Picture the patch of HPr family phosphocarrier protein that the binder covers. It is built mostly from two helices and the loops beside them, with greasy leucines set among positively charged arginines. A 90-residue minibinder lies across it, and the lesson is to work out which side chains suit that mixture. The structures here are computer models, and the binding outcomes are likewise estimates computed from predicted interface scores; nothing has been measured.

Target sequence: MSSPEPVAVEVVVEHEHGLHLRPAARFVRLAARYGALVEVENVTRGTGRRANARSLLEVTALGVDGGHVVRLTGSGPEAATAVDALAALIRSGFAEPGER

Starting design: EEEEESDDEKRELLEVIAEDFEEAKRSGAPPRDLLKFIIRIMDEFGIEDEDIRRRLRSLASRPSSDISRDEVLELLREVLRYIEERIEEQ

A model of the two together, with the target as the first chain:
């Protein structure tokens, strides 16, 4: 019928390189740490294409360049945590998490 | 900053790609998405091999109904092997 209410966050990818292969690899690796299902959409390009955040192939296919807005949509009990972590990674310019 | 990256960083990226490749084989990803993925990998690793580029161009020029997934997956495997050999050269 329908899924639970999804958690959605929009974030600007300010990094000049956007979500190219290397930043995308870090993104995908972080997404895989959470049990939540997260999808990514390139709002700026407006194609309606959605990528599984755990799929490097799909994420890079979104064509996210610097300055683009992406939407992260998570579902499941851990969705908010996963979406927040991924948004923070984007905002940091794809730096490693500061917690160790 | 524009120098070649360390072997560890290249190996880490290659591992993510290889895992995604195994998932892609099961997921049924369209051949054109796989071709675009190969192009991105070649750009990132600076692959300018003429034989590989010729194979890629030949596949990309076909209508989608004529592109074999097996041929594209074989090309991707060849690209990954080429990268592994360059890393092991060190």
């Amino acid at each position: 019928m329908s899924s639970p209410e999804p958690v959605a966050v929009e974030v600007v990818v300010e990094h000049e390189h956007g979500l190219h292969l290397r930043p995308a690899a870090r993104f995908v690796r972080l997404a895989a740490r959470y049990g939540a299902l997260v999808e990514v959409e390139n709002v700026t390009r407006g194609t309606g294409r959605r990528a599984n955040a755990r799929s490097l192939l799909e994420v890079t296919a979104l064509g996210v360049d610097g300055g683009h807005v992406v939407r992260l949509t998570g579902s499941g009990p851990e969705a908010a945590t996963a979406v927040d972590a991924l948004a923070a990674l984007i905002r940091s310019g794809f730096a490693e998490p500061g917690e160790r | 900053e524009e120098e070649e990256e360390s072997d560890d960083e290249k190996r880490e990226l290659l591992e993510v790609i290889a895992e995604d490749f195994e998932e892609a084989k099961r997921s049924g990803a369209p051949p054109r998405d796989l071709l675009k993925f190969i192009i991105r990998i070649m750009d990132e690793f600076g692959i300018e091999d003429e034989d590989i580029r010729r194979r890629l161009r030949s596949l990309a020029s076909r209508p989608s109904s004529d592109i074999s997934r097996d041929e594209v997956l074989e090309l991707l495997r060849e690209v990954l092997r080429y990268i592994e050999e360059r890393i092991e050269e060190q």

On the target, Leu21, Arg22, Ala25 and Arg29 line one helix, Leu56, Leu57 and Thr60 belong to another, and Arg49 sits in a loop. The starting binder meets them with its first two helices. On helix 1, Glu12 forms a salt bridge with target Arg29, Leu13 packs on Leu21, Val16 packs on Ala25 and Arg29, and Asp20 hydrogen-bonds to the backbone of Leu56 and Leu57. On helix 2, Asp33 pairs with Arg49, Leu34 and Phe37 cover the leucines, Arg40 reaches Thr60, and Glu44 pairs with Arg22. This is the first template. Each design below changes three residues of the current template, and a design replaces it only when it is predicted to be better.

Problem: What happens with Glu5Asp + Leu13Ser + Phe37Met, one replacement in the leading loop and one on each of the first two helices?

Solution: A large predicted loss, so the template stays. Leu13 had packed on target Leu21, and Phe37 on Leu56 and Leu57, while Glu5 had no steady contact. The model now finds no docking it trusts, so there are no new contacts to read. Small, polar Ser13 probably gives up greasy cover, though the three replacements cannot be separated.

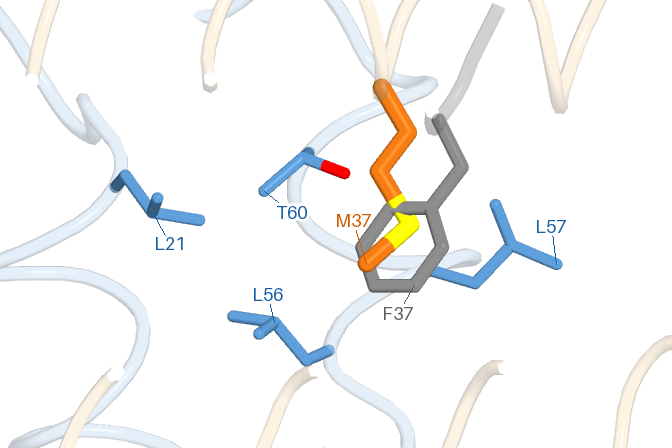
The Phe37Met replacement near target Leu21, Leu56, Leu57 and Thr60, with the old side chain gray, the new one orange and the target's residues blue. Dashes in these pictures mark polar contacts in a single prediction; the description keeps to bonds found in a majority of the models.

Problem: Now take Glu12Asp + Val16Ala + Ala24Ile, all on helix 1. Does trimming two side chains and enlarging a third matter?

Solution: Predicted binding is essentially unchanged, and the template is kept. Asp12 only grazes target Arg29, where Glu12 had a salt bridge, and Ala16 has just light contact with Ala25, Arg29 and Leu56. Ile24, however, packs on Leu57, which Ala24 hardly reached. That added greasy contact may offset what the shorter side chains lose.

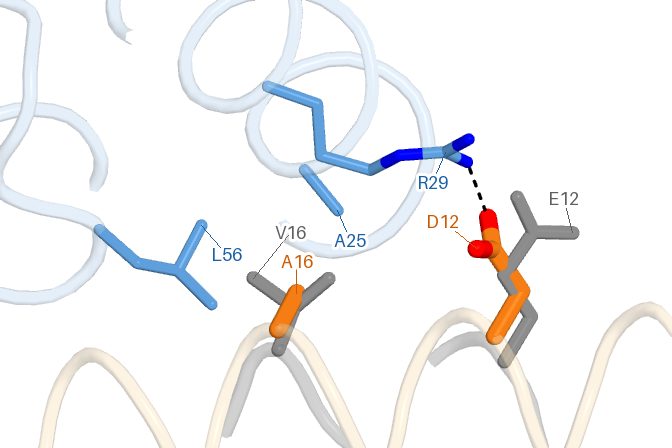
The Val16Ala and Glu12Asp replacements beside target Ala25, Arg29 and Leu56.

Problem: Consider Ile17Val + Phe37Val + Arg40His. How do a slimmer helix 1 residue and two altered helix 2 residues fare?

Solution: This design is predicted to weaken binding, and the template stands. The binder shifts. Val17 packs on target Leu57, but Val37 moves from Leu56 and Leu57 to Thr60 and Ala61. His40 packs on His20 and Thr60 without Arg40's hydrogen bond to the Thr60 backbone. Elsewhere, Asp33 loses its salt bridge with Arg49, Asp20 loses its packing on Leu56, and Glu23 comes near the like-charged Glu58. Gly28 does gain a backbone hydrogen bond to Arg49. The smaller Val37 may simply cover less of the leucine pair.

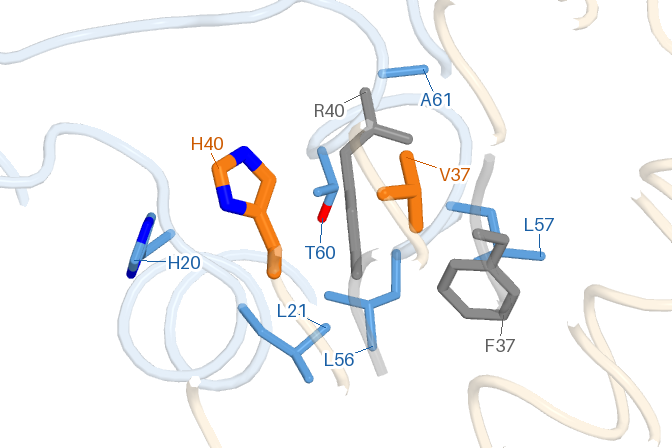
The Phe37Val and Arg40His replacements with target His20, Leu21, Leu56, Leu57, Thr60 and Ala61.

Problem: Can Asp20Ser + Leu34Met + Arg40Lys, three fairly gentle replacements, stand in for the originals?

Solution: They come out level in the prediction, so nothing is carried forward. Ser20 keeps a hydrogen bond to the backbone of target Leu57 but loses the one to Leu56 and the packing there. Met34 still packs on Leu57, as Leu34 did. Lys40 still packs on Thr60 but lacks the backbone hydrogen bond. Retaining polar, greasy and positive character at the three positions may be why so little changes.

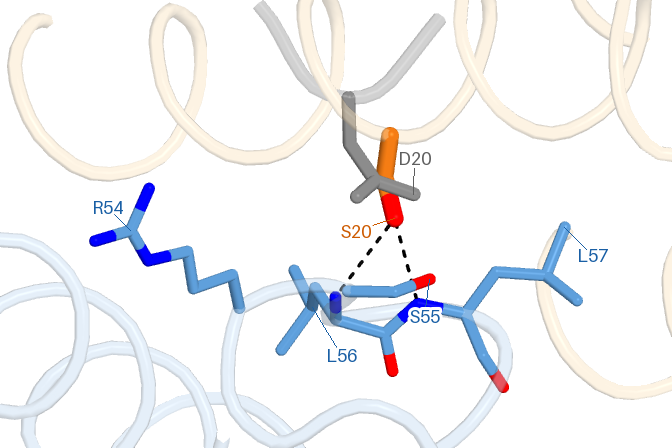
The Asp20Ser replacement facing target Arg54, Ser55, Leu56 and Leu57.

Problem: What follows from Glu9Tyr + Leu13Ile + Glu15His along helix 1?

Solution: A predicted loss follows, and the template does not move. Tyr9 touches target Arg22 as lightly as Glu9 did, and position 15 has no steady contact before or after. Ile13 packs on Arg22 instead of Leu21. Val16 gains packing on Val28, while Arg40 loses its hydrogen bond to the Thr60 backbone. Trading a greasy partner for a charged one at position 13 is a plausible cause, but not an isolated one.

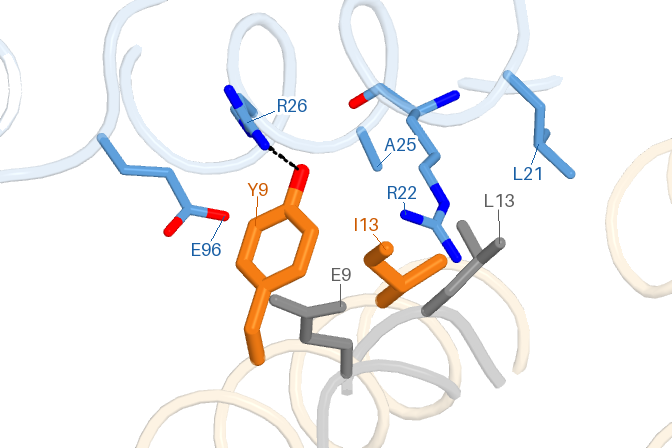
The Leu13Ile and Glu9Tyr replacements near target Leu21, Arg22, Ala25, Arg26 and Glu96.

Problem: Is there room for a much larger ring? Try Val16Trp + Phe37Met + Ile41Leu.

Solution: The answer is a large predicted loss, with the template retained. Val16 had packed on target Ala25 and Arg29, Phe37 on Leu56 and Leu57, and Ile41 had only brushed Leu21. No dependable docking emerges for the new trio. Trp16 may be too bulky for the space Val16 fills, although the other replacements could contribute.

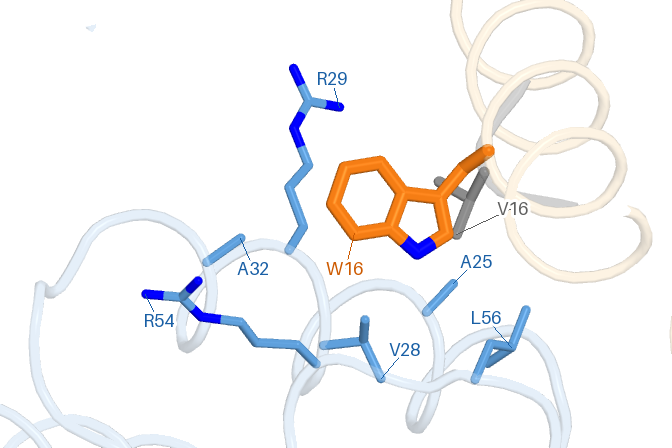
The Val16Trp replacement among target Ala25, Val28, Arg29, Ala32, Arg54 and Leu56.

Problem: How does the interface respond to Glu9Ile + Leu13Gly + Arg40Tyr?

Solution: Binding is predicted to suffer a large loss; the template remains. Before the change, Leu13 packed on target Leu21, Arg40 packed on Thr60 and bonded to its backbone, and Glu9 made faint contact with Arg22. Afterward the model cannot place the binder with confidence. Gly13 has no side chain to cover Leu21, which is a likely part of the problem.

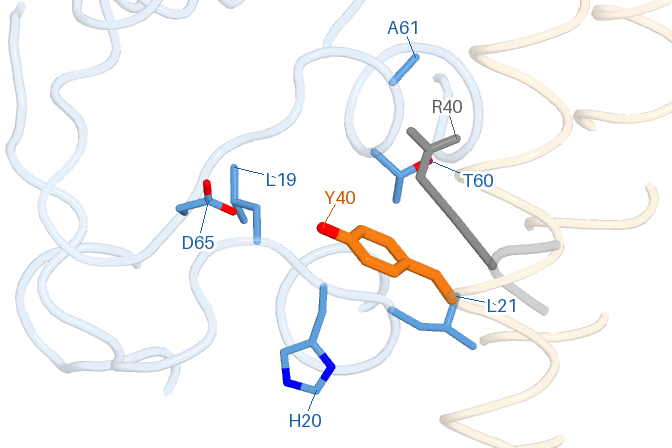
The Arg40Tyr replacement close to target Leu19, His20, Leu21, Thr60, Ala61 and Asp65.

Problem: Next, Glu9Lys + Glu12Asp + Asp33Leu changes charge at two positions and shortens an acid at another. What is the balance?

Solution: No real change is predicted, and the template carries on. Lys9 forms a salt bridge with target Glu96, and Asp12 holds the one with Arg29. Leu33 gives up the salt bridge with Arg49 but packs on Leu57. Leu13, itself untouched, loses its packing on Leu21. The new charge pair and greasy contact perhaps compensate for those losses.

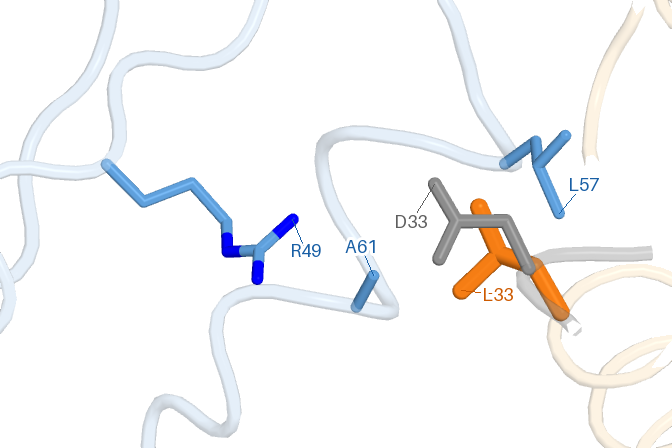
The Asp33Leu replacement near target Arg49, Leu57 and Ala61.

Problem: Look at Glu1Ser + Glu5Met + Asp20Glu, two replacements in the leading loop and one on helix 1. Which way does the design go?

Solution: It brings a predicted gain and becomes the new template. Ser1 has no steady contact, just like Glu1. Met5 now packs on target Arg22, where Glu5 made no lasting contact. Glu20 hydrogen-bonds to Ser55 and to the Leu56 backbone, and packs on Ser55, Leu56 and Leu57; Asp20 had bonded to the backbone of Leu56 and Leu57 and packed only on Leu56. The longer acid probably reaches more of this edge, but Met5 may share the credit.

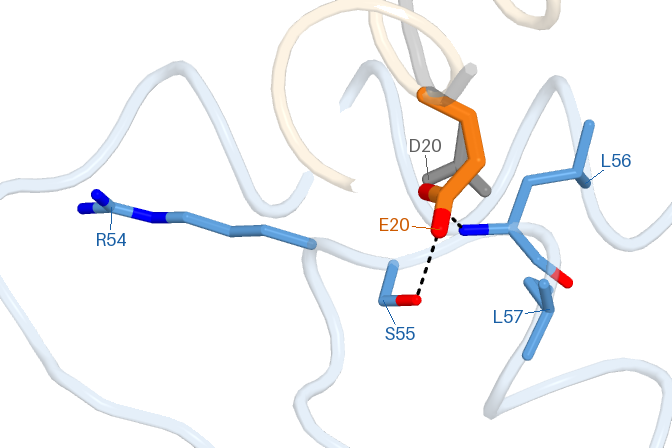
The Asp20Glu replacement with target Arg54, Ser55, Leu56 and Leu57.

Problem: With Glu20 in the template, would greasier side chains do more? Test Glu20Ile + Leu34Phe + Glu44Phe.

Solution: They bring a large predicted loss, and the template holds. Glu20 had bonded to target Ser55 and the Leu56 backbone, Leu34 had packed on Leu57, and Glu44 had packed on Leu21 and paired with Arg22. The new design yields no docking worth trusting. Ile20 cannot make Glu20's side-chain hydrogen bonds, and Phe44 cannot pair with Arg22, so lost polar partners are a reasonable suspect.

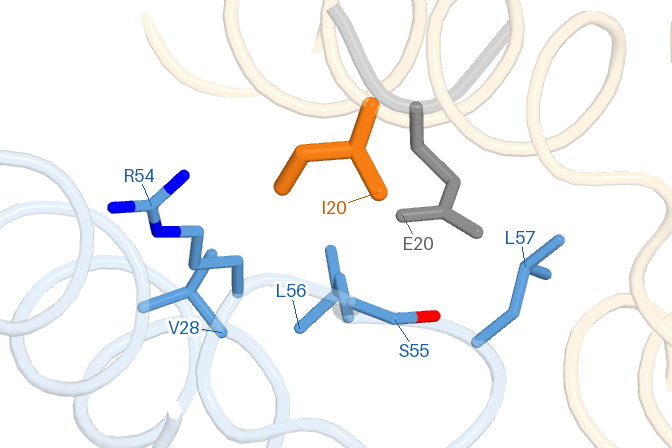
The Glu20Ile replacement beside target Val28, Arg54, Ser55, Leu56 and Leu57.

Problem: What do Glu9Tyr + Glu12Gln + Phe37Ile do to the template?

Solution: They are predicted to weaken binding by a large margin, so the template is unchanged. Glu12 had a salt bridge with target Arg29 and Phe37 packed on Leu56 and Leu57; Glu9 had no steady contact. The modelled placement is now too uncertain to interpret. Gln12 has no charge to offer Arg29, which may hurt, but the trial does not single it out.

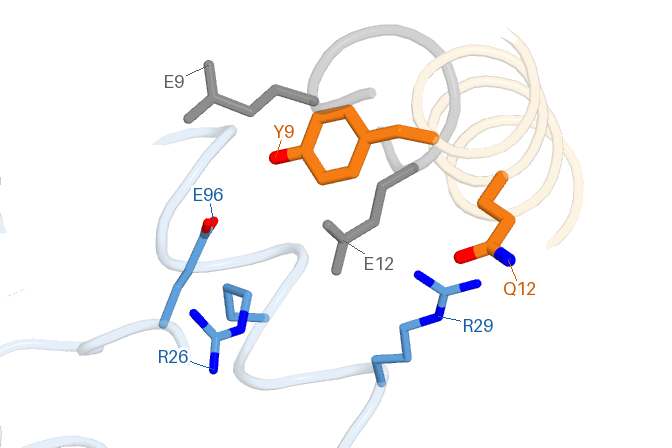
The Glu9Tyr and Glu12Gln replacements, laid onto the earlier pose, near target Arg26, Arg29 and Glu96.

Problem: Suppose an acid replaces grease and grease replaces an acid: Leu13Asp + Glu20Leu + Asp33Asn. Does the interface adapt?

Solution: It adapts, but with a predicted loss, and the template is kept. The binder shifts, and Asp13 pairs with target Arg22 instead of packing on Leu21. Leu20 keeps packing on Leu56 but not the hydrogen bonds, and Asn33 has no steady contact where Asp33 had paired with Arg49. Glu12 gains a salt bridge with Arg26 and, like Glu9, packs on Arg22. Met5 loses its packing on Arg22, Glu15 its salt bridge with Arg29, and Phe37 its packing on Leu56. The new charge pairs apparently do not repay the old contacts.

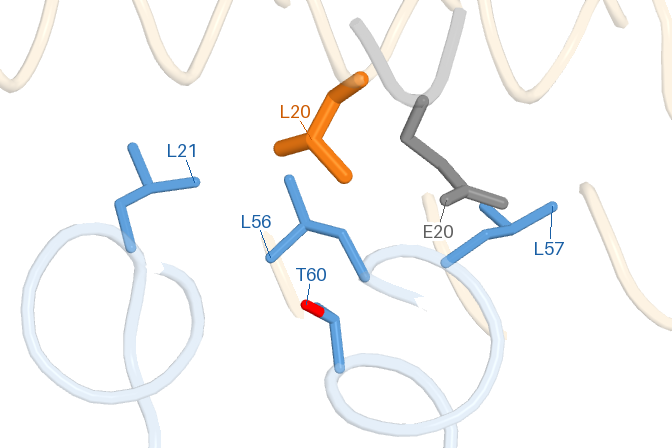
The Glu20Leu replacement, with the old binder laid onto the new pose, near target Leu21, Leu56, Leu57 and Thr60.

Problem: Can subtle changes count? Glu9Gln + Asp33Glu + Ser65Glu touches helix 1, helix 2 and a distant loop.

Solution: A predicted gain, and this design becomes the template. Glu33 keeps the salt bridge with target Arg49 that Asp33 made. Positions 9 and 65 have no steady contact before or after. Arg40 gains a hydrogen bond to Thr60. These contacts explain the gain only partly, and the three replacements remain entangled.

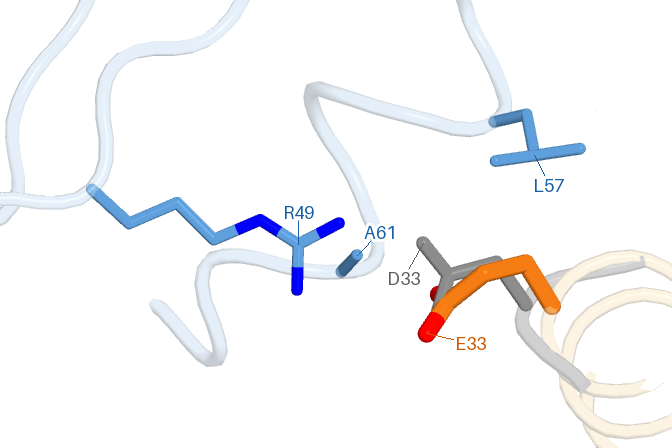
The Asp33Glu replacement with target Arg49, Leu57 and Ala61.

Problem: What if Met5Leu + Glu15Gln + Glu20Val removes two acids and reshapes the loop contact?

Solution: The result is a large predicted loss, leaving the template in place. The binder shifts. Leu5 makes only glancing contact with target Arg22, on which Met5 packed; Gln15 loses the salt bridge with Arg29; Val20 packs on Leu56 without Glu20's hydrogen bonds. Glu23 gains a hydrogen bond to Ser55 and packing on Leu57, and Val16 packs on Leu21. Yet Phe37 leaves Leu56, Arg40 loses its bond to Thr60, and Glu44 no longer packs on Arg22. Removing two negative charges near an arginine-rich surface likely contributes.

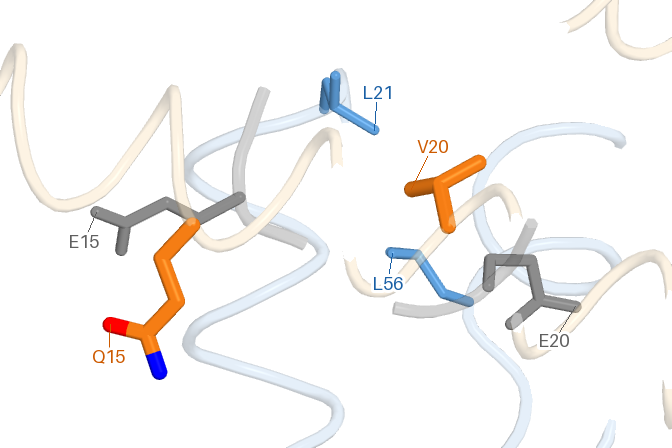
The Glu20Val and Glu15Gln replacements, with the old binder laid onto the new pose, near target Leu21 and Leu56.

Problem: How about Glu12Arg + Val16Trp + Glu20Leu, which reverses a charge, adds a large ring and removes an acid?

Solution: Binding is again predicted to take a large loss, and the template survives. Glu12 had paired with target Arg29, though it also sat near the like-charged Glu96. Val16 had packed on Ala25, Arg29 and Leu56, and Glu20 had bonded to Ser55 and the Leu56 backbone. The model offers no reliable replacement for these contacts. Arg12 would probably repel Arg29, but blame cannot be assigned to it alone.

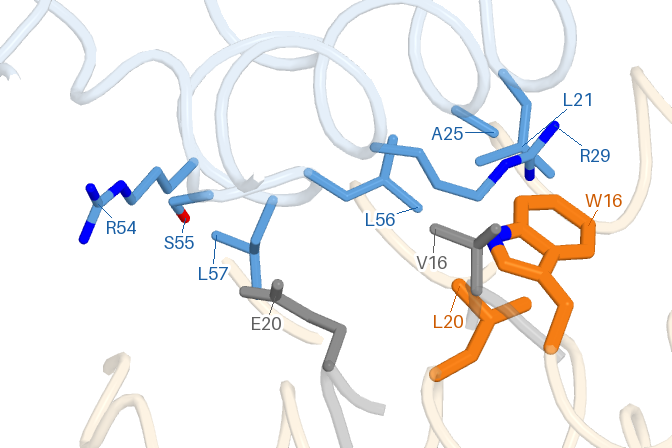
The Val16Trp and Glu20Leu replacements among target Leu21, Ala25, Arg29, Arg54, Ser55, Leu56 and Leu57.

Problem: Turn to residues that touch nothing steadily: Glu23Lys + Ala29Tyr + Arg81Glu. Can they be put to work?

Solution: Yes, with a predicted gain, and the design is the new template. Lys23 hydrogen-bonds to the backbone of target Arg54. Tyr29 hydrogen-bonds to Ser55 and Glu58 and packs on Leu57 and Glu58. Glu81, on helix 4, still has no steady contact, and Leu34 loses its packing on Leu57. Tyrosine's mix of ring and hydroxyl plausibly suits this mixed edge, though Lys23 arrives alongside it.

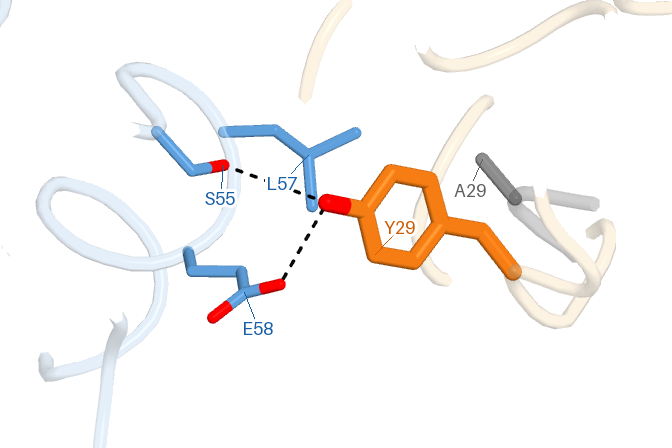
The Ala29Tyr replacement near target Ser55, Leu57 and Glu58.

Problem: Finally, Arg40Lys + Ser61Ala + Arg86Glu keeps one positive charge and alters two residues away from the interface. What changes?

Solution: Almost nothing, according to the prediction, so the template is not replaced. Lys40 still packs on target Thr60 but loses Arg40's hydrogen bond to it and the packing on Ala61. Positions 61 and 86 have no steady contact either way. Lysine's retained charge and length may be enough here.

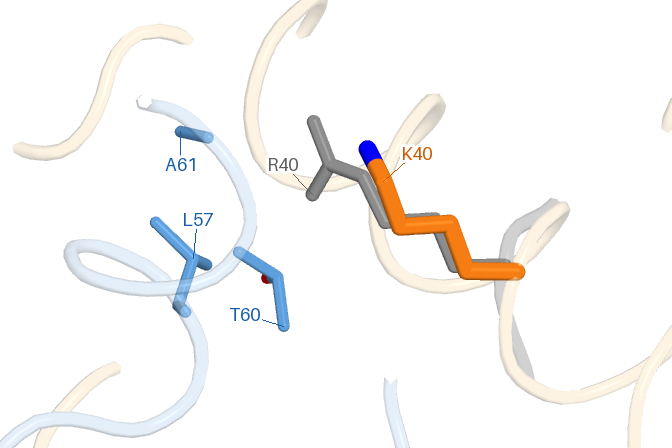
The Arg40Lys replacement with target Leu57, Thr60 and Ala61.

The best design is therefore the template set by Glu23Lys + Ala29Tyr + Arg81Glu, which also carries the replacements from the two earlier gains. Its predicted improvement over the starting design is large.

Final design: SEEEMSDDQKRELLEVIAEEFEKAKRSGYPPRELLKFIIRIMDEFGIEDEDIRRRLRSLASRPSEDISRDEVLELLREVLEYIEERIEEQ

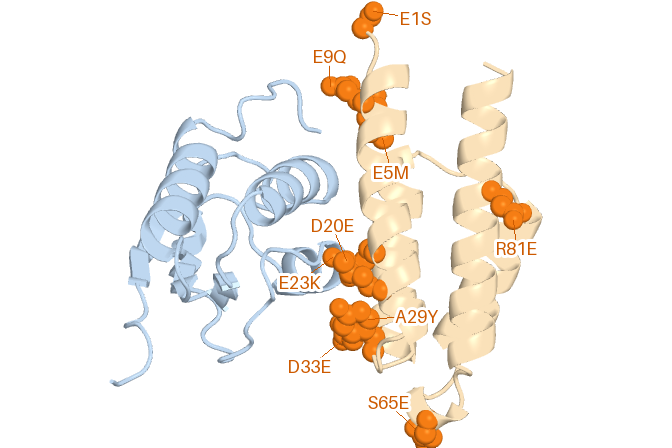
The whole final complex, with the target pale blue, the binder pale orange and the side chains that differ from the start shown as orange spheres.

So what does this target want from a binder? The predictions favor acids facing its arginines: Glu12 and Glu15 toward Arg29, Glu33 toward Arg49, and Glu44 toward Arg22. Asp12 is tolerated in two level designs, and even Leu33 appears in one, so not every salt bridge is indispensable. They also favor grease over the leucines. Leu13 and Phe37 are the safest choices, since every substitute tried at either position sits in a losing design. Val16 should stay modest in size: Ala passes in a level design, while Trp appears in two large losses.

At position 20, a side chain that can hydrogen-bond is favored, with Glu in the best design; Ile, Leu and Val appear only in losses. Position 40 favors Arg, with Lys close behind, while His and Tyr fall in losing sets. Met5, Lys23 and Tyr29 add useful contacts at the edges. Avoid uncharged or positive residues opposite Arg29, and avoid oversized rings at position 16. Because the replacements always come in threes, treat each of these as a predicted preference, not a proven rule.